# Swapping residues in a nanobody against a Bradyrhizobium plasmid stabilization protein

Target, a plasmid stabilization protein from Bradyrhizobium: MREVRLSKLAQGDLLAIWRRLAEDNGPAAADQWIDRIERRCQQLVSFPQSGPARPDIAFDARMLVIRRWLVLYRIEGSGVRIMRVIDAAQDLGEIDFSSE

Starting binder, a 121-residue nanobody (VHH): EVQLLESGGGLVQPGGSLRLSCAASGFFFFLSSMSWVRQAPGKGPEWVSGITGYGGSTYYADSVKGRFTISRDNSKNTLYLQMNSLRAEDTAVYYCAKARSITSPVDIAYRGQGTLVTVSS

The predicted pose of the binder on its target:
């Protein structure tokens, strides 16, 4: 069975993204953007190599770009595992420091 | 693809209990608001209970409040409905439903095939 699985960290990432969007733009707008992210991630079941490889992050990492969000994932068996969902507007500073 | 598979229905006497389960896949279950909707023969669908994807707040129709309990296990991608003190008027096909909105379980986007609950004296 092909499926999209979420790491615990990716689940937290998505929740934090929803909270931030809801604070800034209201819960309806937050719902719409999370739905977009979900739909794009589900397309990885059919097209798992849509995101280019990112061996600089990890040997089997791939990254899918959705507007300002970066979905770090790996192909796993017949599906994909979402490792992180990075908010590029906020995480550009974190990337600079957390690349340690 | 969204998949919702209900189970646990059956024949039960008035005053009895049943626990319904719904196995979910193809979407971010932990973040999705979920509902139980029922449809009695010859009637339109009736929203029964909902649980939000964020915060886990629960909601109930007045007709079932105090008797039914909705819950979820995000580690198993499973939604539950514990039905106690069942009455003949609870006889219906019960559907597991995925809401369109994380904050509101009443706006249904998808539902499963349903499971039949018959409450018969």
């Amino acid at each position: 069975m092909r499926e999209v699985r979420l790491s615990k960290l990716a689940q937290g990432d998505l929740l934090a993204i929803w909270r931030r969007l809801a604070e800034d733009n209201g819960p309806a707008a937050a719902d719409q953007w999370i739905d977009r992210i979900e739909r794009r991630c589900q397309q990885l079941v059919s097209f798992p190599q849509s995101g280019p490889a990112r061996p600089d992050i990890a040997f089997d990492a791939r990254m899918l770009v959705i507007r300002r969000w970066l979905v770090l994932y790996r192909i796993e068996g017949s599906g994909v595992r979402i490792m992180r969902v990075i908010d590029a507007a906020q995480d550009l500073g974190e990337i600079d420091f957390s690349s340690e | 693809e969204v998949q919702l598979l209900e189970s646990g229905g059956g024949l039960v006497q008035p005053g009895g209990s049943l626990r319904l389960s719904c196995a979910a896949s193809g979407f971010f279950f932990f973040l999705s608001s979920m509902s139980w909707v029922r449809q009695a023969p010859g009637k339109g669908p009736e929203w029964v209970s909902g649980i939000t994807g964020y915060g886990g707040s629960t909601y109930y129709a007045d007709s079932v409040k105090g008797r039914f309990t909705i819950s979820r296990d995000n580690s198993k991608n499973t939604l539950y409905l514990q039905m106690n003190s069942l009455r003949a008027e609870d006889t219906a096909v019960y559907y597991c439903a995925k809401a369109r909105s994380i904050t509101s379980p009443v706006d249904i986007a998808y539902r499963g095939q349903g499971t039949l609950v018959t409450v018969s004296s």

All structures and outcomes here come from computation, and none has been measured. Residues are numbered sequentially along each chain, not by an antibody scheme.

The site is mostly helical. The target offers a nonpolar surface of L14, L15, W18, P27, I34, I37 and C41, joined by L6 from a strand, with polar groups from Q11, R19, D31, E38 and Q42.

The starting binder uses all three of its binding loops. In CDR1, F28 lies against target L6, L14, E38 and C41, F30 meets target L6, Q11 and L14, and G26 has a backbone hydrogen bond to target Q42. In CDR2, Y54 rests on target L15, W18 and R19. In CDR3, S101 hydrogen-bonds to target D31, I102 contacts target W18, D31 and I34, and T103 also meets W18.

## 1. S57R

S57R is a predicted loss for binding. S57 sits in CDR2 and makes no lasting contact with the target. With a long, positively charged arginine there, the binder cannot be placed reliably, so the contacts leave the loss unexplained. The starting design remains the running best.

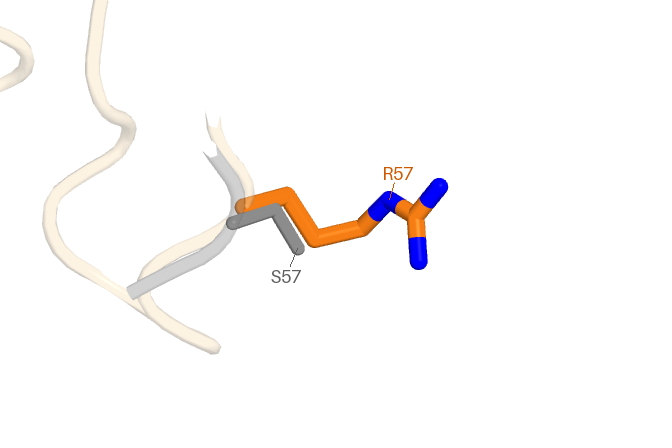
S57R, with no target residue near enough to draw; close-ups show the old side chain in gray, the new one in orange and target residues in blue. Only one of the repeated predictions is pictured each time, with dashes for its possible hydrogen bonds; the text counts only contacts that most of the models share.

## 2. F27Y, F28H, S101Y

By prediction, this mutant may well bind far less tightly than the running best. Beforehand, F27 only grazes target E38 and Q42, F28 sits against the patch around target L6 and L14, and S101 bonds to target D31. Afterward no dependable pose emerges. Histidine is smaller and more polar than phenylalanine and may suit that patch poorly, though any of the swaps could contribute. None is kept.

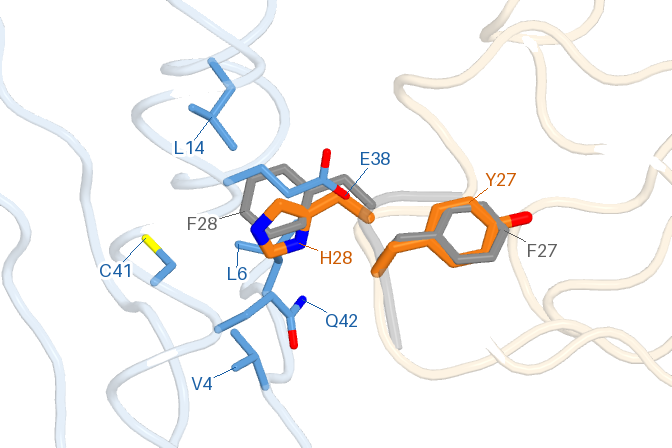
F28H and F27Y laid onto the earlier design's pose, near target L6, L14, E38, C41 and Q42.

## 3. G26R, F27K, F28R, F30N

These swaps render the binder much less potent in predicted binding, and all are dropped. They turn a largely aromatic stretch of CDR1 into a charged, polar one, and its position on the target becomes uncertain. Removing the F28 and F30 rings from target L6 and L14 is a plausible cause. Any attraction between the new positive charges and target E38 appears insufficient to compensate.

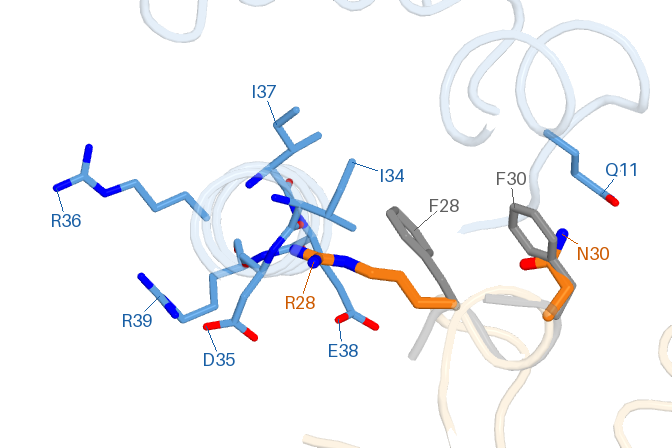
F28R and F30N laid onto the earlier design's pose, with target residues including Q11, I34, I37 and E38.

## 4. Y54D

Y54D is about binding-neutral in the prediction. Y54 covers target L15, W18 and R19 and hydrogen-bonds to R19, whereas the short aspartate holds no consistent contact. Elsewhere, binder I102 gains a backbone hydrogen bond to target D31. Either the ring contributes little or the new bond offsets its loss. The running best keeps Y54.

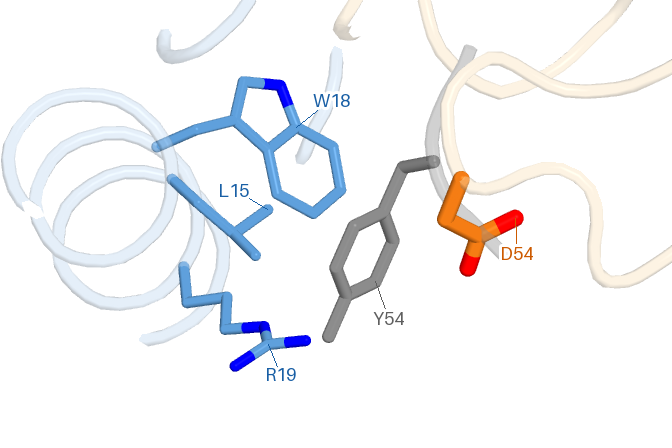
Y54D beside target L15, W18 and R19.

## 5. Y54S, G55D, G56D, I102V

As modelled, this mutant may well bind more tightly than the running best. S54 contacts target W18 and makes a backbone hydrogen bond to R19, while D55 and D56, like the glycines they replace, form no stable contact. V102 retains target W18 and D31 but gives up I34. The hydrogen bonds from binder G26 to target Q42 and binder S101 to target D31 disappear.

These thinner contacts do not explain the gain. Replacing flexible glycines might steady CDR2, but no swap is tested separately. All four carry forward into the new running best.

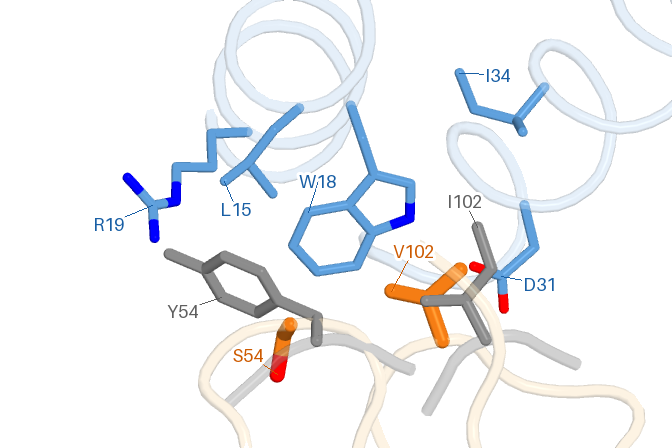
I102V and Y54S with target L15, W18, R19, D31 and I34.

## 6. F28N

F28N is predicted to render the binder far less potent at binding the target. F28 nestles against target L6, L14, E38 and C41, with a backbone hydrogen bond to E38; the asparagine mutant has no trustworthy pose. This swap isolates position 28, and it suggests that a small polar amide cannot replace a broad nonpolar ring there. F28 stays.

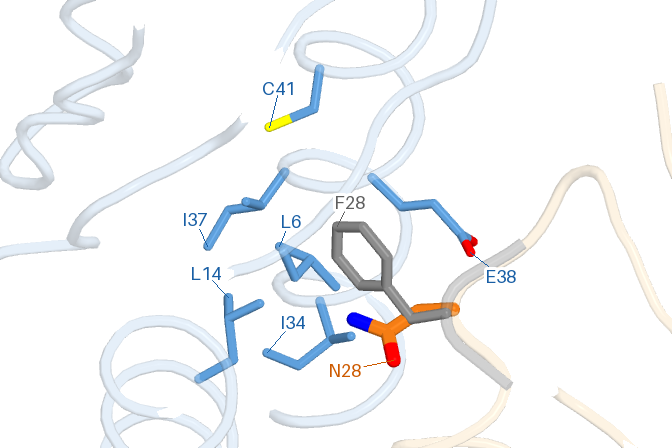
F28N laid onto the earlier design's pose, among target L6, L14, E38 and C41.

## 7. F28K, F30Y, V102F, T103I

Together these swaps are a large predicted loss for binding. In CDR1 they add a charge and a hydroxyl where phenylalanines meet target L6 and L14. In CDR3 they enlarge the residues resting on target W18. The resulting complex is too uncertain to read. Losing F28 could be enough, judging by mutant 6, so little follows about the other swaps. The running best stands.

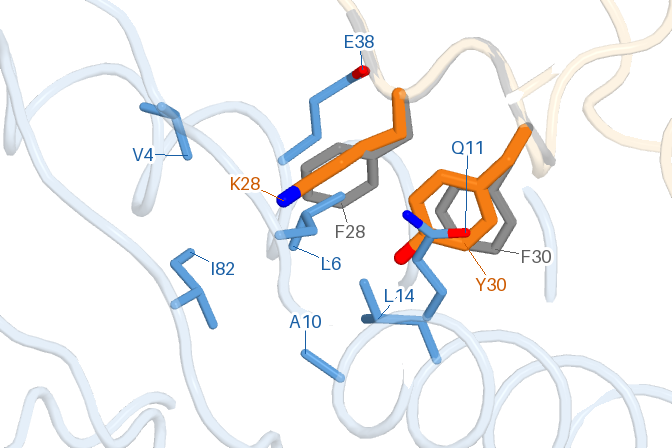
F28K and F30Y laid onto the earlier design's pose, near target L6, Q11, L14 and E38.

## 8. S32A, S54D, S57R

This mutant is expected to bind far less tightly than the running best and is set aside. Of the replaced serines, only S54 consistently engages the target, at W18 and R19. S32 in CDR1 and S57 in CDR2 have no regular partner. The mutant yields no reliable placement, and the old contacts do not account for so large a drop.

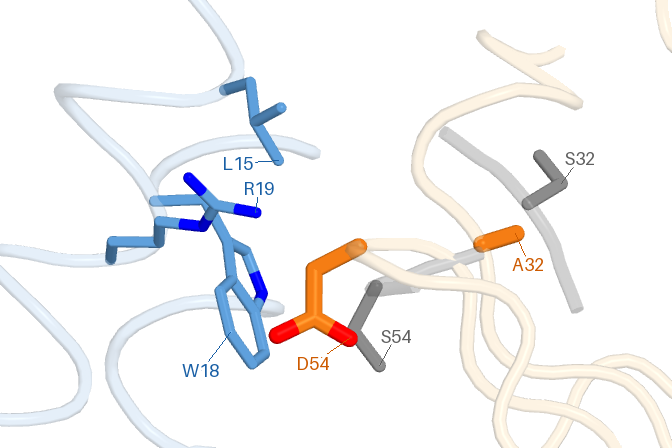
S54D and S32A with target L15, W18 and R19.

## 9. F28Y

F28Y renders the binder much less potent in computed binding. Tyrosine keeps the ring that lies against target L6, L14, E38 and C41 and adds only a hydroxyl, yet a clear pose is lost. The patch may lack room for that group, or may bury it without a hydrogen-bond partner. An aromatic ring alone seems insufficient, and F28 is retained.

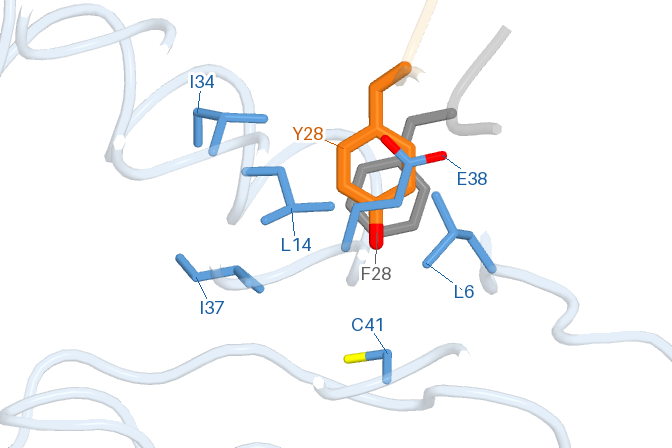
F28Y among target L6, L14, I34, I37, E38 and C41.

## 10. S54Y, D55E, S57R, V102M

This set is a modelled loss for binding. Y54 contacts target L15 in place of W18 and hydrogen-bonds to R19. M102 holds target W18 but loses D31, and positions 55 and 57 remain unengaged.

Binder S101 and T103 gain hydrogen bonds to target D31, while binder L31 comes away from target I34. The new polar contacts may fail to repay the lost packing, although the swaps cannot be separated. None carries forward.

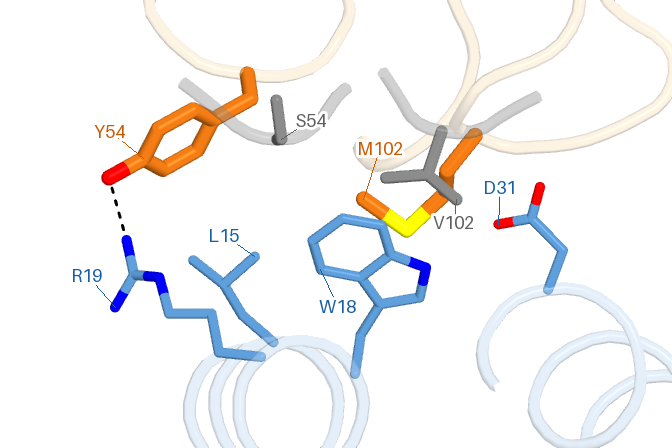
V102M and S54Y with target L15, W18, R19 and D31.

## 11. G26N

Taken alone, the G26N mutant may well bind about as tightly as the running best, according to the prediction. G26 only brushes target E38 and Q42, and N26 brushes Q42, as fits a position at the rim. Binder F30 loses its contact with target L6 at no evident net cost. The running best keeps G26.

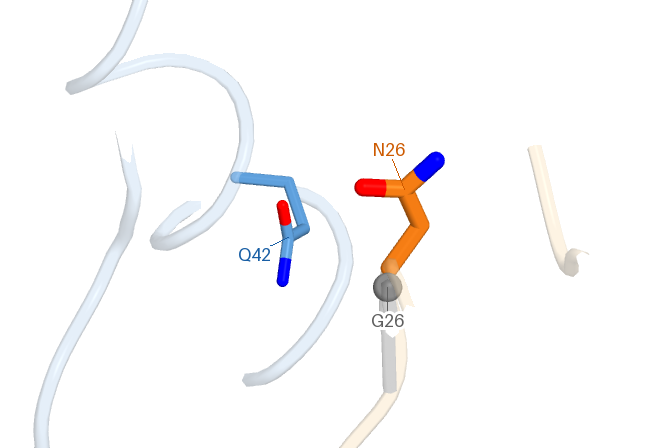
G26N beside target Q42.

## 12. S54D, S57R, V106T

These swaps render the binder more potent in predicted binding, making it the new running best. D54 preserves the serine's contact with target W18 and its backbone hydrogen bond to R19. Positions 57 and 106, the latter in CDR3, have no lasting target contact before or after. Binder G26 and S101 regain their hydrogen bonds to target Q42 and D31, respectively.

Mutant 8 shares the same parent, S54D and S57R, yet fares far worse. The difference lies in adding V106T, keeping S32, or both, and direct contacts do not say which.

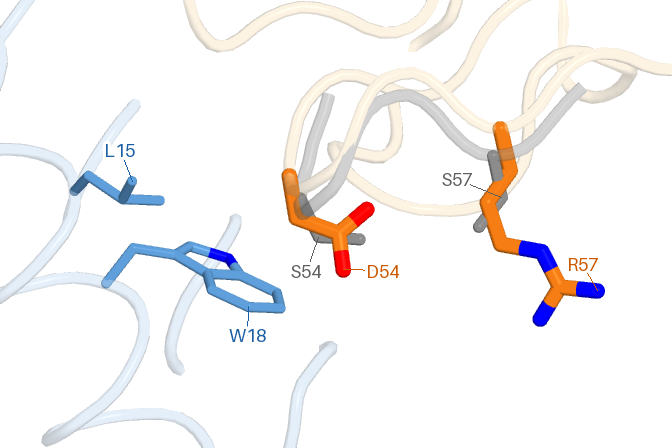
S54D and S57R with target L15 and W18.

## 13. V102Y

V102Y is a large computed loss for binding. Like valine, tyrosine contacts target W18 and D31 and has a backbone hydrogen bond to D31. It also reaches target I34 and bonds to D35, but binder D54 loses its backbone bond to target R19. One reading is that extra bulk in CDR3 shifts CDR2 out of place, costing more than the local contacts return. V102 stays.

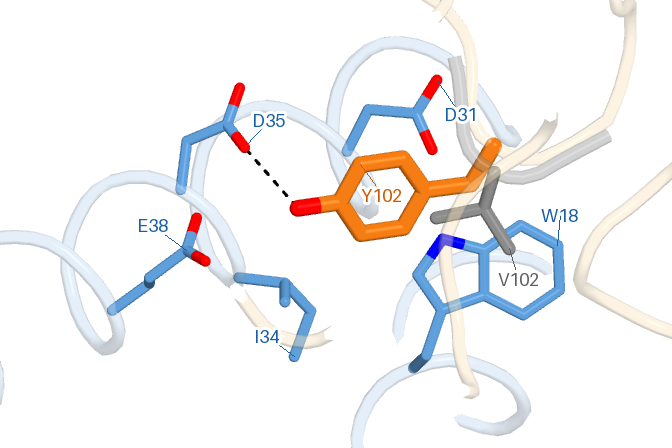
V102Y with target W18, D31, I34, D35 and E38.

## 14. D55G, D56G, V102I

In the prediction, this return to three starting residues may well bind far less tightly than the running best. I102 adds target I34 to the valine's contacts, and positions 55 and 56 still lack a stable partner. Binder D54, however, loses its hold on target W18 and R19.

As in mutant 13, a larger residue at 102 accompanies a looser CDR2 contact, though here the glycines could equally be responsible. The swaps are discarded.

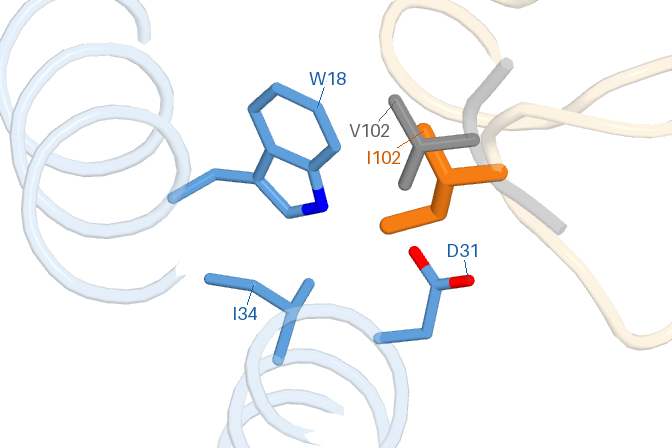
V102I with target W18, D31 and I34.

## 15. F28Y, L31E, S101T, T103N

This combination is predicted to leave the binder far less potent at binding the target, and it is dropped. In the running best, binder L31 in CDR1 lies against target L14, L15 and I34, S101 bonds to target D31, and T103 rests on target W18. The mutant has no dependable pose. F28Y is already costly alone, and a glutamate facing nonpolar residues probably adds to the cost. The CDR3 swaps cannot be judged here.

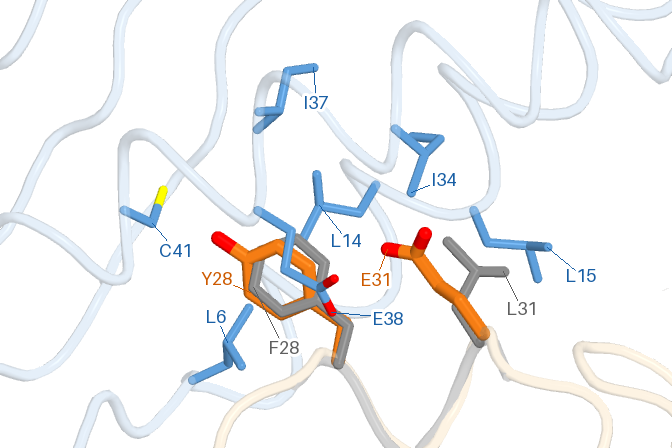
F28Y and L31E laid onto the earlier design's pose, near target L6, L14, L15, I34 and E38.

## 16. L31T

L31T is a large predicted loss for binding. Leucine spans target L14, L15 and I34, while the shorter, more polar threonine reaches only L15. Binder F30 picks up target L15, but G26 loses its bond to target Q42 and D54 leaves target W18. The leucine's nonpolar reach seems to help seat both CDR1 and CDR2. L31 is retained.

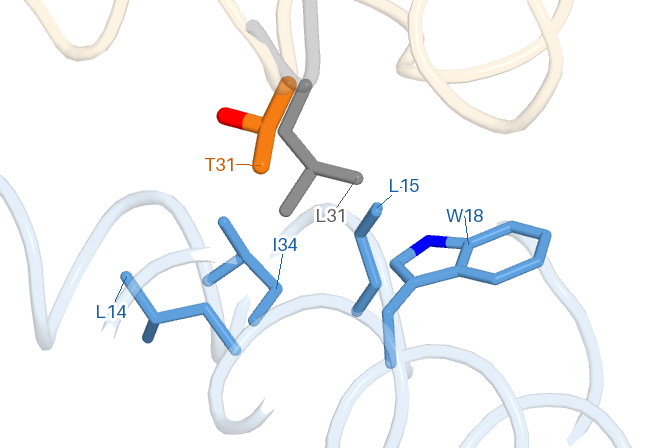
L31T with target L14, L15, W18 and I34.

## 17. T103N

Taken alone, the T103N mutant is predicted to bind more tightly than the running best, and it takes over that place. Both side chains rest on target W18. Binder S101 loses its hydrogen bond to target D31, and V102 stops packing against that residue, so the contacts offer no clear reason for the gain. The flat amide may fit the tryptophan ring better than branched threonine does. Any such benefit is hidden in mutant 15 by the accompanying swaps.

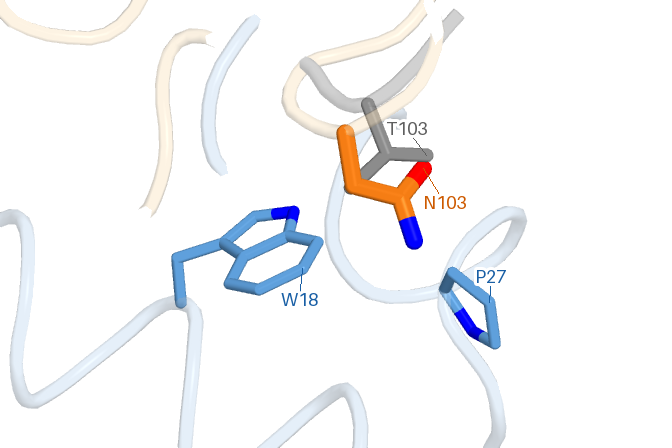
T103N beside target W18 and P27.

## 18. F27Y, F30V, L31T, S101G

These swaps render the binder less potent in modelled binding, and none is kept. Positions 27 and 101 only skim the target before and after. V30 keeps target Q11 but trades L14 for L15, while T31 keeps target L14 and I34 and loses L15. Shrinking both neighbors probably covers the target's leucines less fully. That agrees with mutant 16, although the drop here is smaller and belongs to the whole set.

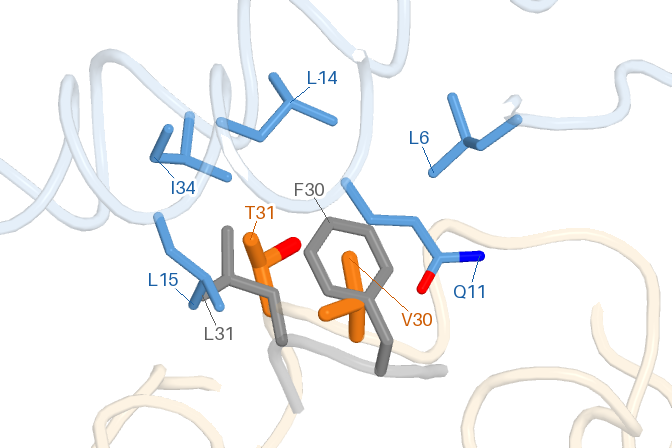
L31T and F30V with target L6, Q11, L14, L15 and I34.

## The overall best design

Mutant 17 is the overall best: EVQLLESGGGLVQPGGSLRLSCAASGFFFFLSSMSWVRQAPGKGPEWVSGITGDDDRTYYADSVKGRFTISRDNSKNTLYLQMNSLRAEDTAVYYCAKARSVNSPTDIAYRGQGTLVTVSS

It differs from the start by Y54D, G55D, G56D, S57R, I102V, T103N and V106T. Its predicted binding is far better than the starting design's, and its interface is modelled with moderate confidence.

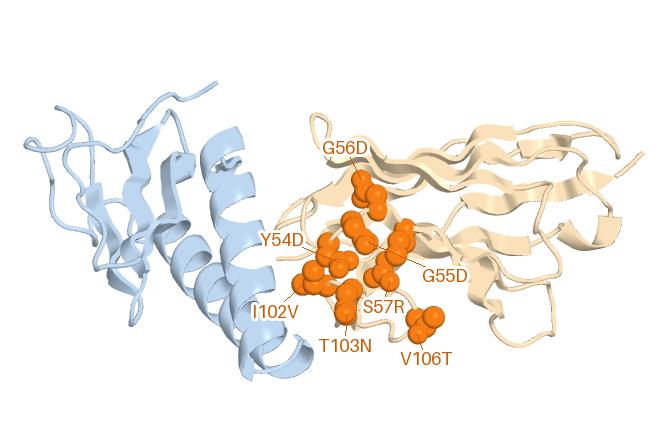
The whole final complex, with the target in pale blue, the binder in pale orange and side chains that differ from the start as orange spheres.

## What this target wants from a binder

The predictions favor nonpolar side chains on the contact face of CDR1. The clearest preferences are phenylalanine at binder position 28, against target L6, L14, E38 and C41, and leucine at 31, across target L14, L15 and I34. F30 extends this surface to target Q11 and L14, though it is never swapped alone.

Around target W18, they favor compact residues: aspartate or serine at binder position 54, valine at 102 and asparagine at 103. Positions 54 and 102 also make backbone hydrogen bonds to target R19 and D31, respectively. Binder D55, D56, R57 and T106 are favored only as parts of combinations, and S57R alone lowers the starting design's predicted binding.

The predictions argue against polar groups at 28, even a single hydroxyl, against a shorter or polar residue at 31, and against bulk at 102. Extra contacts at 102 do not improve predicted binding in the mutants where CDR2 loses its bond to target R19, so a swap is best judged across the whole interface.